Tuning a minibinder for a hemerythrin-like protein

The target is a hemerythrin-like domain-containing protein from Gammaproteobacteria.

Target sequence: MSVKYTYWEWNNSLSLGISAIDSQHRRIVDYINELETARIANDKIGISQVLIGLIDYTMTHFAFEEELMQLGDYPYLNAHRQSHESFTKRINHYVEQHENGVDISRKLLSELKLWLSEHISRDDKHYVPYVKKCITQDWLSNTLAKFSTLNMFSLNN

Starting binder: MSESERLAAEAASLFSFINEAASSSSPLSEEEDRRRARELINGDAMAYFREISDLRFSASDRLGFKSKRLERKRRLVEIVKEEAEKQ

Modelled complex:
Amino acid sequence: MSVKYTYWEWNNSLSLGISAIDSQHRRIVDYINELETARIANDKIGISQVLIGLIDYTMTHFAFEEELMQLGDYPYLNAHRQSHESFTKRINHYVEQHENGVDISRKLLSELKLWLSEHISRDDKHYVPYVKKCITQDWLSNTLAKFSTLNMFSLNN
Amino acid sequence: MSESERLAAEAASLFSFINEAASSSSPLSEEEDRRRARELINGDAMAYFREISDLRFSASDRLGFKSKRLERKRRLVEIVKEEAEKQ
């Protein structure tokens, strides 16, 4: 039997207390679990589709977070952006490798899970006090509509 | 409904067209793409359409993402913009 990957269950330790962000993070957790399911099934087309969807969704999510951090005048926004860019570029590189026939390893999935868990619990939690009191209903409604429409115009559709 | 929600609903036909045309294994001719774009253009939504498409492509460029489908979408967005300017 291969080494087990434990499917990632959402739990409240991942919650930042910002409903829109928590929902987006939950969706990313779902993508990573879908990737493991496709990997176990040896579904090469499914793996490619999930990877591209993951990149597309995380690009949109990171853009939403960065607008939120801008709203709150978060002093470490540039470092946070660099962390987002590094993650996305690494996943994009992995997409290219998969397209060239490199199999996704269980180790890589574990690395994605670890990175995201640490990013949420450390980096994202740090911005929360700066942004939470700045969110208005008008800002939230307009920004959610914008990024919902951006999701309609996705890389993978 | 908010202004953003209304504009998104009005632009949805253009985004659906672009998504479908970019994913097609049998792409239409450029002239047919232009004809379909002309039928779907709604002047009230064009500023919103430009904003959302610019956000998508700016984000992709910033992160270095590339794909054939994305290049097709860029071309289709340019076609829509060109046809809207003719209106």

All structures and outcomes here are computed predictions, not experimental measurements.

What does the substitution Y48M do in the binder's third helix? Prediction: the modelled interface improves greatly. The tyrosine rests on target T149, whereas methionine lies against K146, and binder A8 gains contact with target A145. A flexible side chain may let the helices settle together more closely. This becomes the working design.

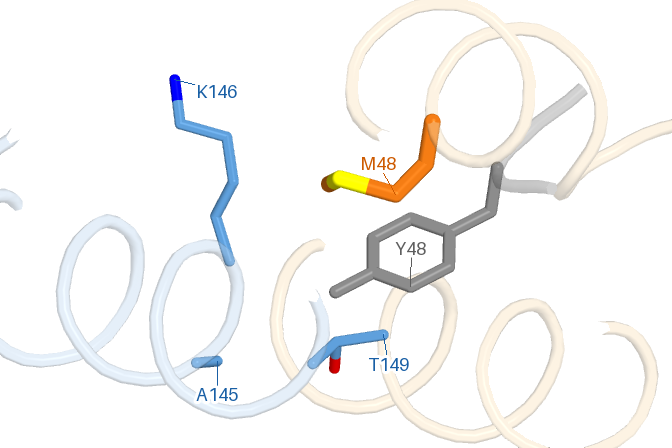
Y48M near target A145, K146 and T149, with the old side chain gray, the new one orange and the target's residues blue. In every panel, a dashed line is a polar contact in that particular model; some don't hold up in repeat predictions, and the text doesn't count them.

What about N19H in the first helix with K73E in the fourth? Prediction: the design ranks far worse and is dropped. Histidine keeps the hydrogen bond to the backbone of target M152, but glutamate loses the lysine's bonds to the S154 and N157 backbone, and the binder shifts. A carboxylate cannot donate to backbone carbonyls, which may account for some of the loss.

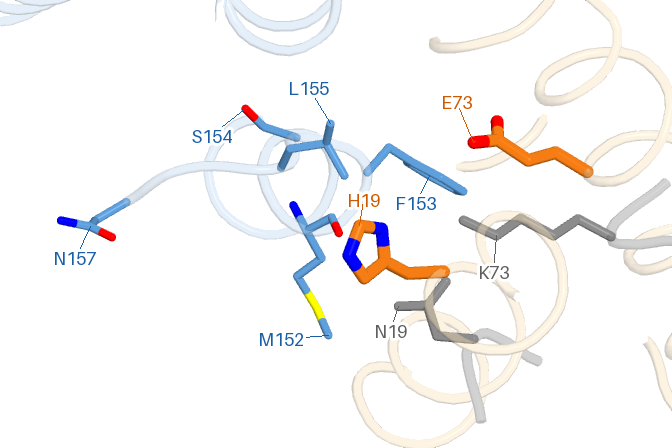
N19H and K73E with target M152, F153, S154, L155 and N157.

How does L63Y fare in the third helix? Prediction: the modelled interface deteriorates, so leucine stays. The leucine touches target I55, M59, T88, K89 and N92. Tyrosine gives up side-chain packing on I55 and N92 and reaches E85, but its hydroxyl finds no partner on the target, perhaps making this a poor trade.

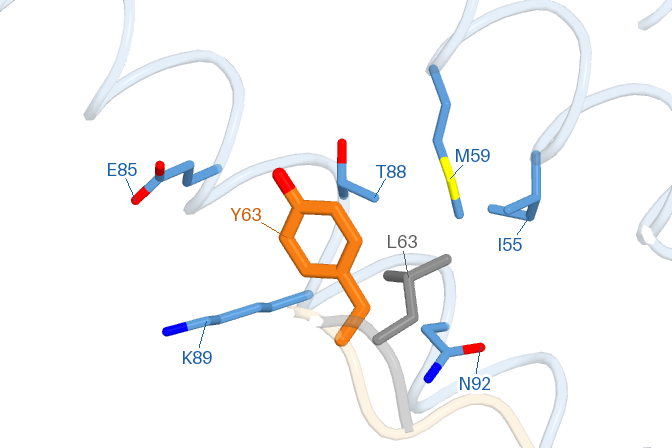
L63Y with target I55, M59, E85, T88, K89 and N92.

What follows from pairing F15L in the first helix with M48A? Prediction: the pair ranks far worse and is discarded. No reliable bound arrangement emerges. Both substitutions shrink hydrophobic side chains, F15 on target T149 and F153 and M48 on K146, but their effects cannot be separated.

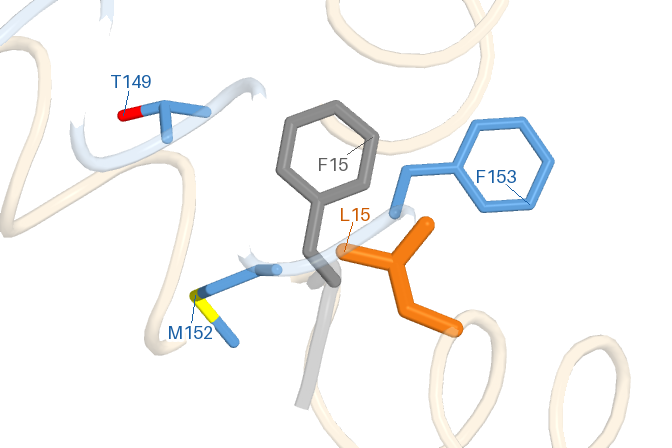
F15L with target T149, M152 and F153.

What if R56Y and L63Y enter the third helix together? Prediction: predicted affinity increases, and both join the working design. R56 gives up a salt bridge to target D56 and backbone hydrogen bonds, while its replacement packs against M59, L150, F153 and S154. Binder Y63 now reaches target F62 and H84 and hydrogen-bonds to E66. Since L63Y alone ranks worse, R56Y makes the difference here, possibly by covering the hydrophobic patch and letting Y63 sit differently.

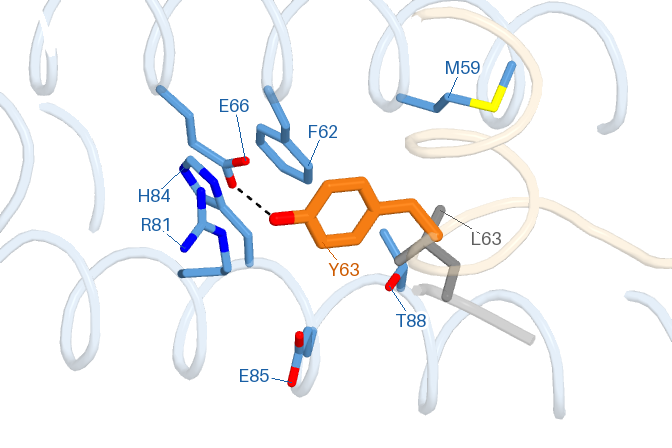
L63Y with target M59, F62, E66, H84, E85 and T88, the old binder laid onto the new pose.

How does the fourth helix respond to K73N? Prediction: the modelled interface deteriorates sharply, and lysine is retained. Asparagine still touches target F153 but loses the hydrogen bond to its backbone. It is probably too short to place a donor where lysine does.

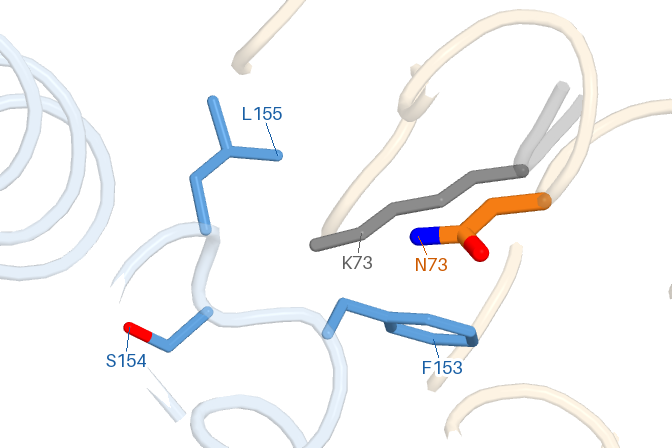
K73N with target F153, S154 and L155.

What happens when F15L comes with R69K in the fourth helix? Prediction: predicted affinity decreases steeply, leaving the working design unchanged. Leucine keeps target F153 but loses T149. The arginine only grazes target N156, whereas lysine packs on L155 and bonds to its backbone. The lost packing at binder position 15 is a plausible cost, though this step does not isolate it.

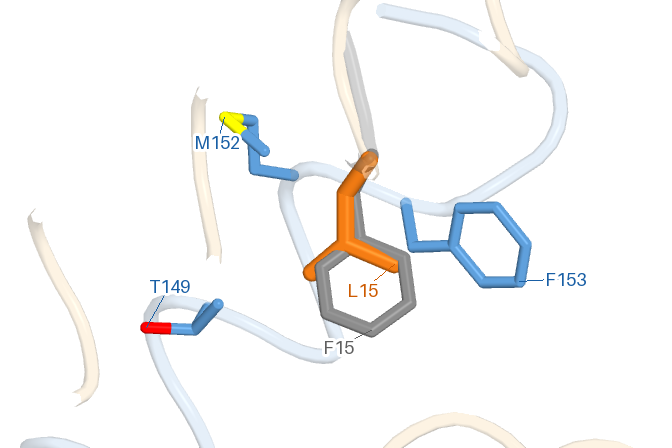
F15L with target T149, M152 and F153.

What comes of L55I in the third helix and F65Y in the following loop? Prediction: the design ranks better, and both are carried forward. Binder position 55 moves from target F147 to L150. F65 touches only target V95, while tyrosine also packs on the target's I52, I55 and N92 and hydrogen-bonds to E99. The hydroxyl may anchor the ring over this patch, although either substitution could contribute.

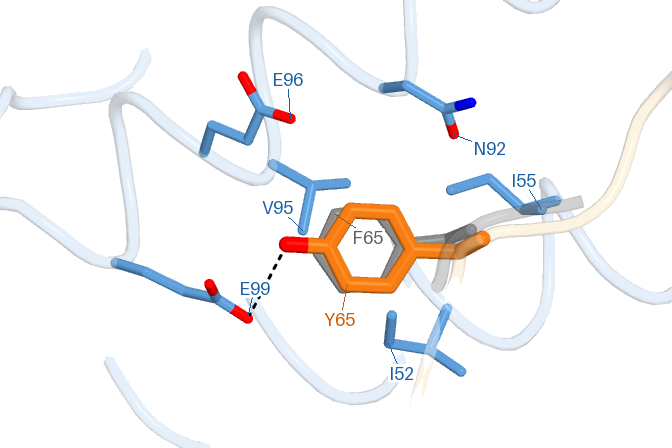
F65Y with target I52, I55, N92, V95, E96 and E99.

What is the effect of A12V in the first helix plus Y65F? Prediction: the modelled interface deteriorates greatly, and neither is kept. Valine, like alanine, hardly meets target T149 and M152. Phenylalanine loses the E99 bond and keeps only target I55, which fits an anchoring role for the hydroxyl without proving it.

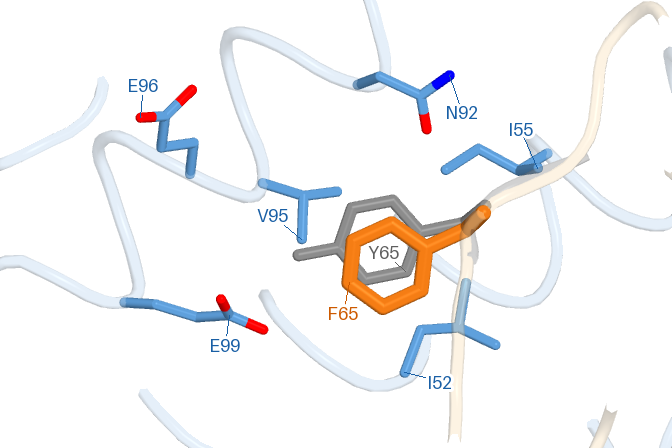
Y65F with target I52, I55, N92, V95, E96 and E99.

How do F15W and Y56M fare together? Prediction: this variant ranks far worse and is set aside. Tryptophan trades target F153 for L150, methionine retains only L150 of the tyrosine's four partners, and the binder moves. Binder I18 also leaves target F153, suggesting that the cluster around that ring has come apart.

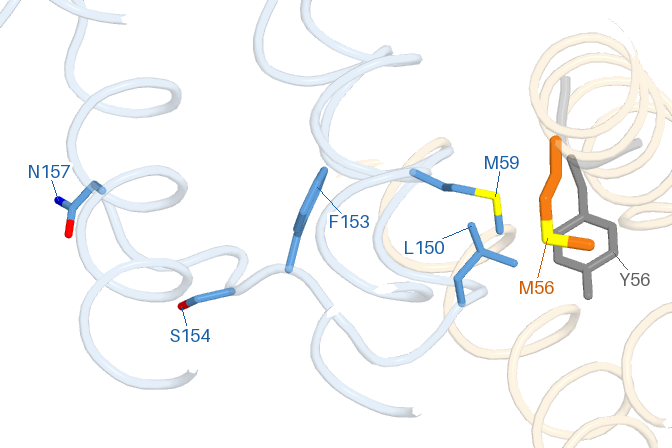
Y56M with target M59, L150, F153, S154 and N157.

What if Y65F is combined with R69L? Prediction: the design ranks far worse, so both original residues stay. The model cannot place this binder with confidence. The substitutions remove the groups that hydrogen-bond to target E99 and the N156 backbone, and either loss could matter.

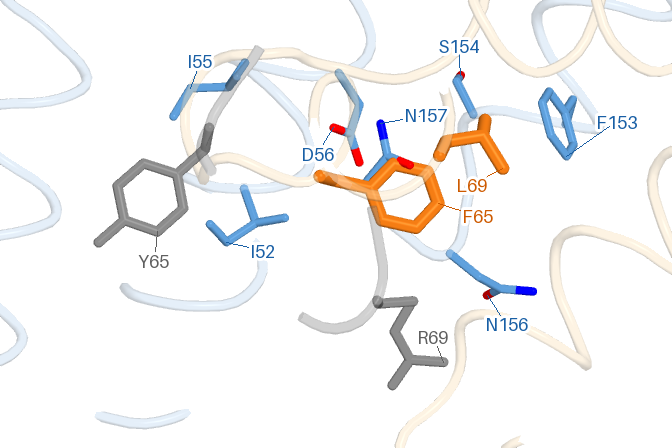
Y65F and R69L with target I52, I55, D56, F153, S154, N156 and N157, the variant laid onto the earlier design's pose.

What do I52Y and Y63N do in the third helix? Prediction: predicted affinity decreases sharply, and the pair is dropped. Binder Y52 keeps the isoleucine's partners, target K146, T149 and L150. N63 retains only target T88 and loses the E66 bond, probably because it cannot span the ring's footprint. The first helix also loses contact with target N142 and A145.

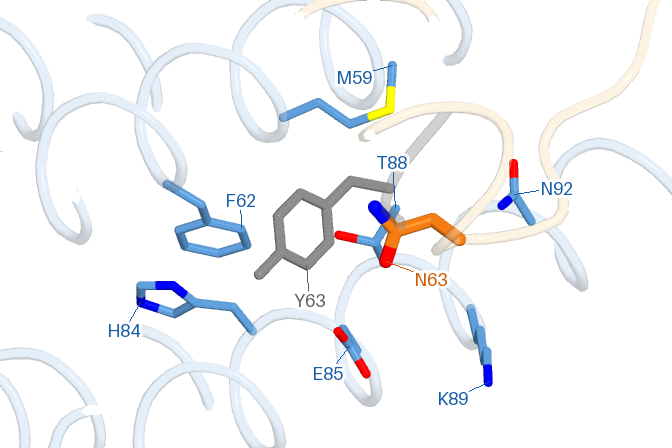
Y63N with target M59, F62, H84, E85, T88, K89 and N92.

How about I55A with R62K, in the same helix? Prediction: the modelled interface deteriorates heavily, and the working design stands. Alanine loses the contact with target L150. Lysine forms a salt bridge with target E66 in place of the arginine's with E85, and remains near the positive R81. Lost hydrophobic packing and rearranged charges may both play a part.

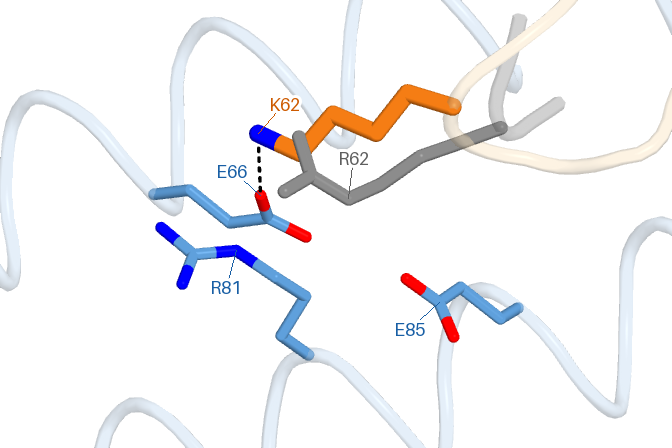
R62K with target E66, R81 and E85.

What happens with F15L and I18Y in the first helix? Prediction: the variant ranks far worse and is not adopted. Leucine now holds target T149 but loses F153. Y18 keeps the isoleucine's packing on F153 and adds a bond to its backbone, while binder N19 loses its own. Leucine again seems unable to bridge both of the phenylalanine's partners.

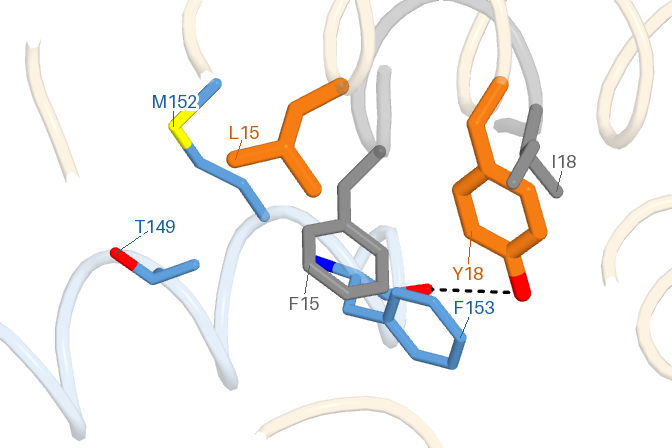
F15L and I18Y with target T149, M152 and F153, the old binder laid onto the new pose.

What does I52V, one methyl group smaller, do in the third helix? Prediction: predicted affinity decreases, so isoleucine stays. Valine touches the same target residues, K146, T149 and L150, so its own contacts do not explain the result. Elsewhere, binder A8 and N19 lose hydrogen bonds to target T149 and F153, hinting at altered seating.

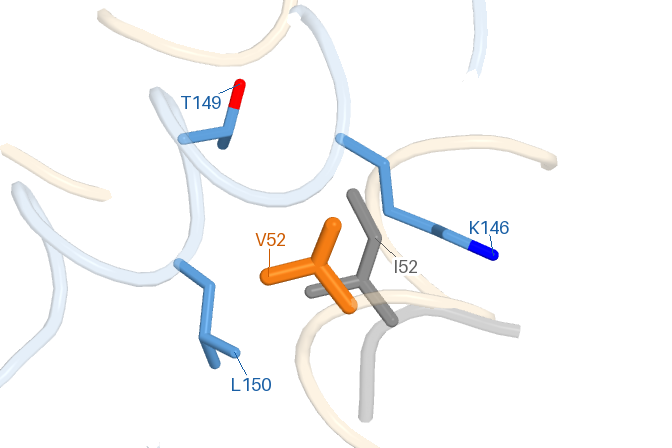
I52V with target K146, T149 and L150.

The best design carries Y48M, L55I, R56Y, L63Y and F65Y. It ranks far better than the start, and its interface is predicted with confidence.

Final binder: MSESERLAAEAASLFSFINEAASSSSPLSEEEDRRRARELINGDAMAMFREISDIYFSASDRYGYKSKRLERKRRLVEIVKEEAEKQ

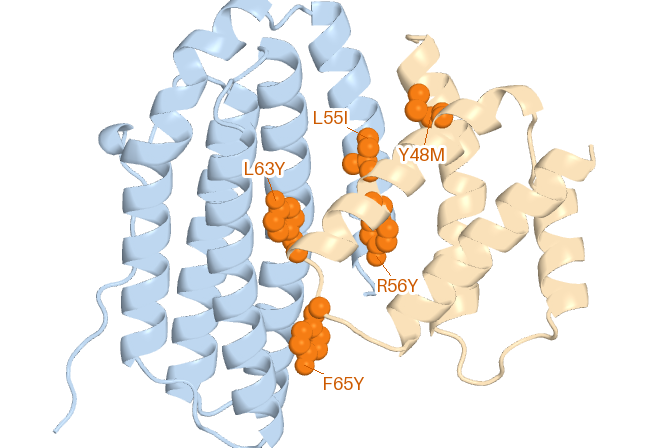
The final complex, target pale blue and binder pale orange, with side chains that differ from the start as orange spheres.

The predictions favor close hydrophobic coverage of the target's K146 to F153 stretch, supplied by binder M48, I52 and I55, with F15, I18 and Y56 gathered around target F153. They also favor tyrosines that both pack and hydrogen-bond: Y63 toward target E66, when Y56 accompanies it, and Y65 toward target E99. At the edges, the preferred design uses long, positive side chains, with K73 and R69 bonding to the target's backbone and R62 pairing with target E85.

The clearest things to avoid are shortening binder K73 or I52, and introducing Y63 while R56 remains. Replacing F15 or removing the Y65 hydroxyl also ranks far worse each time, though always alongside another substitution, so those cautions are less certain.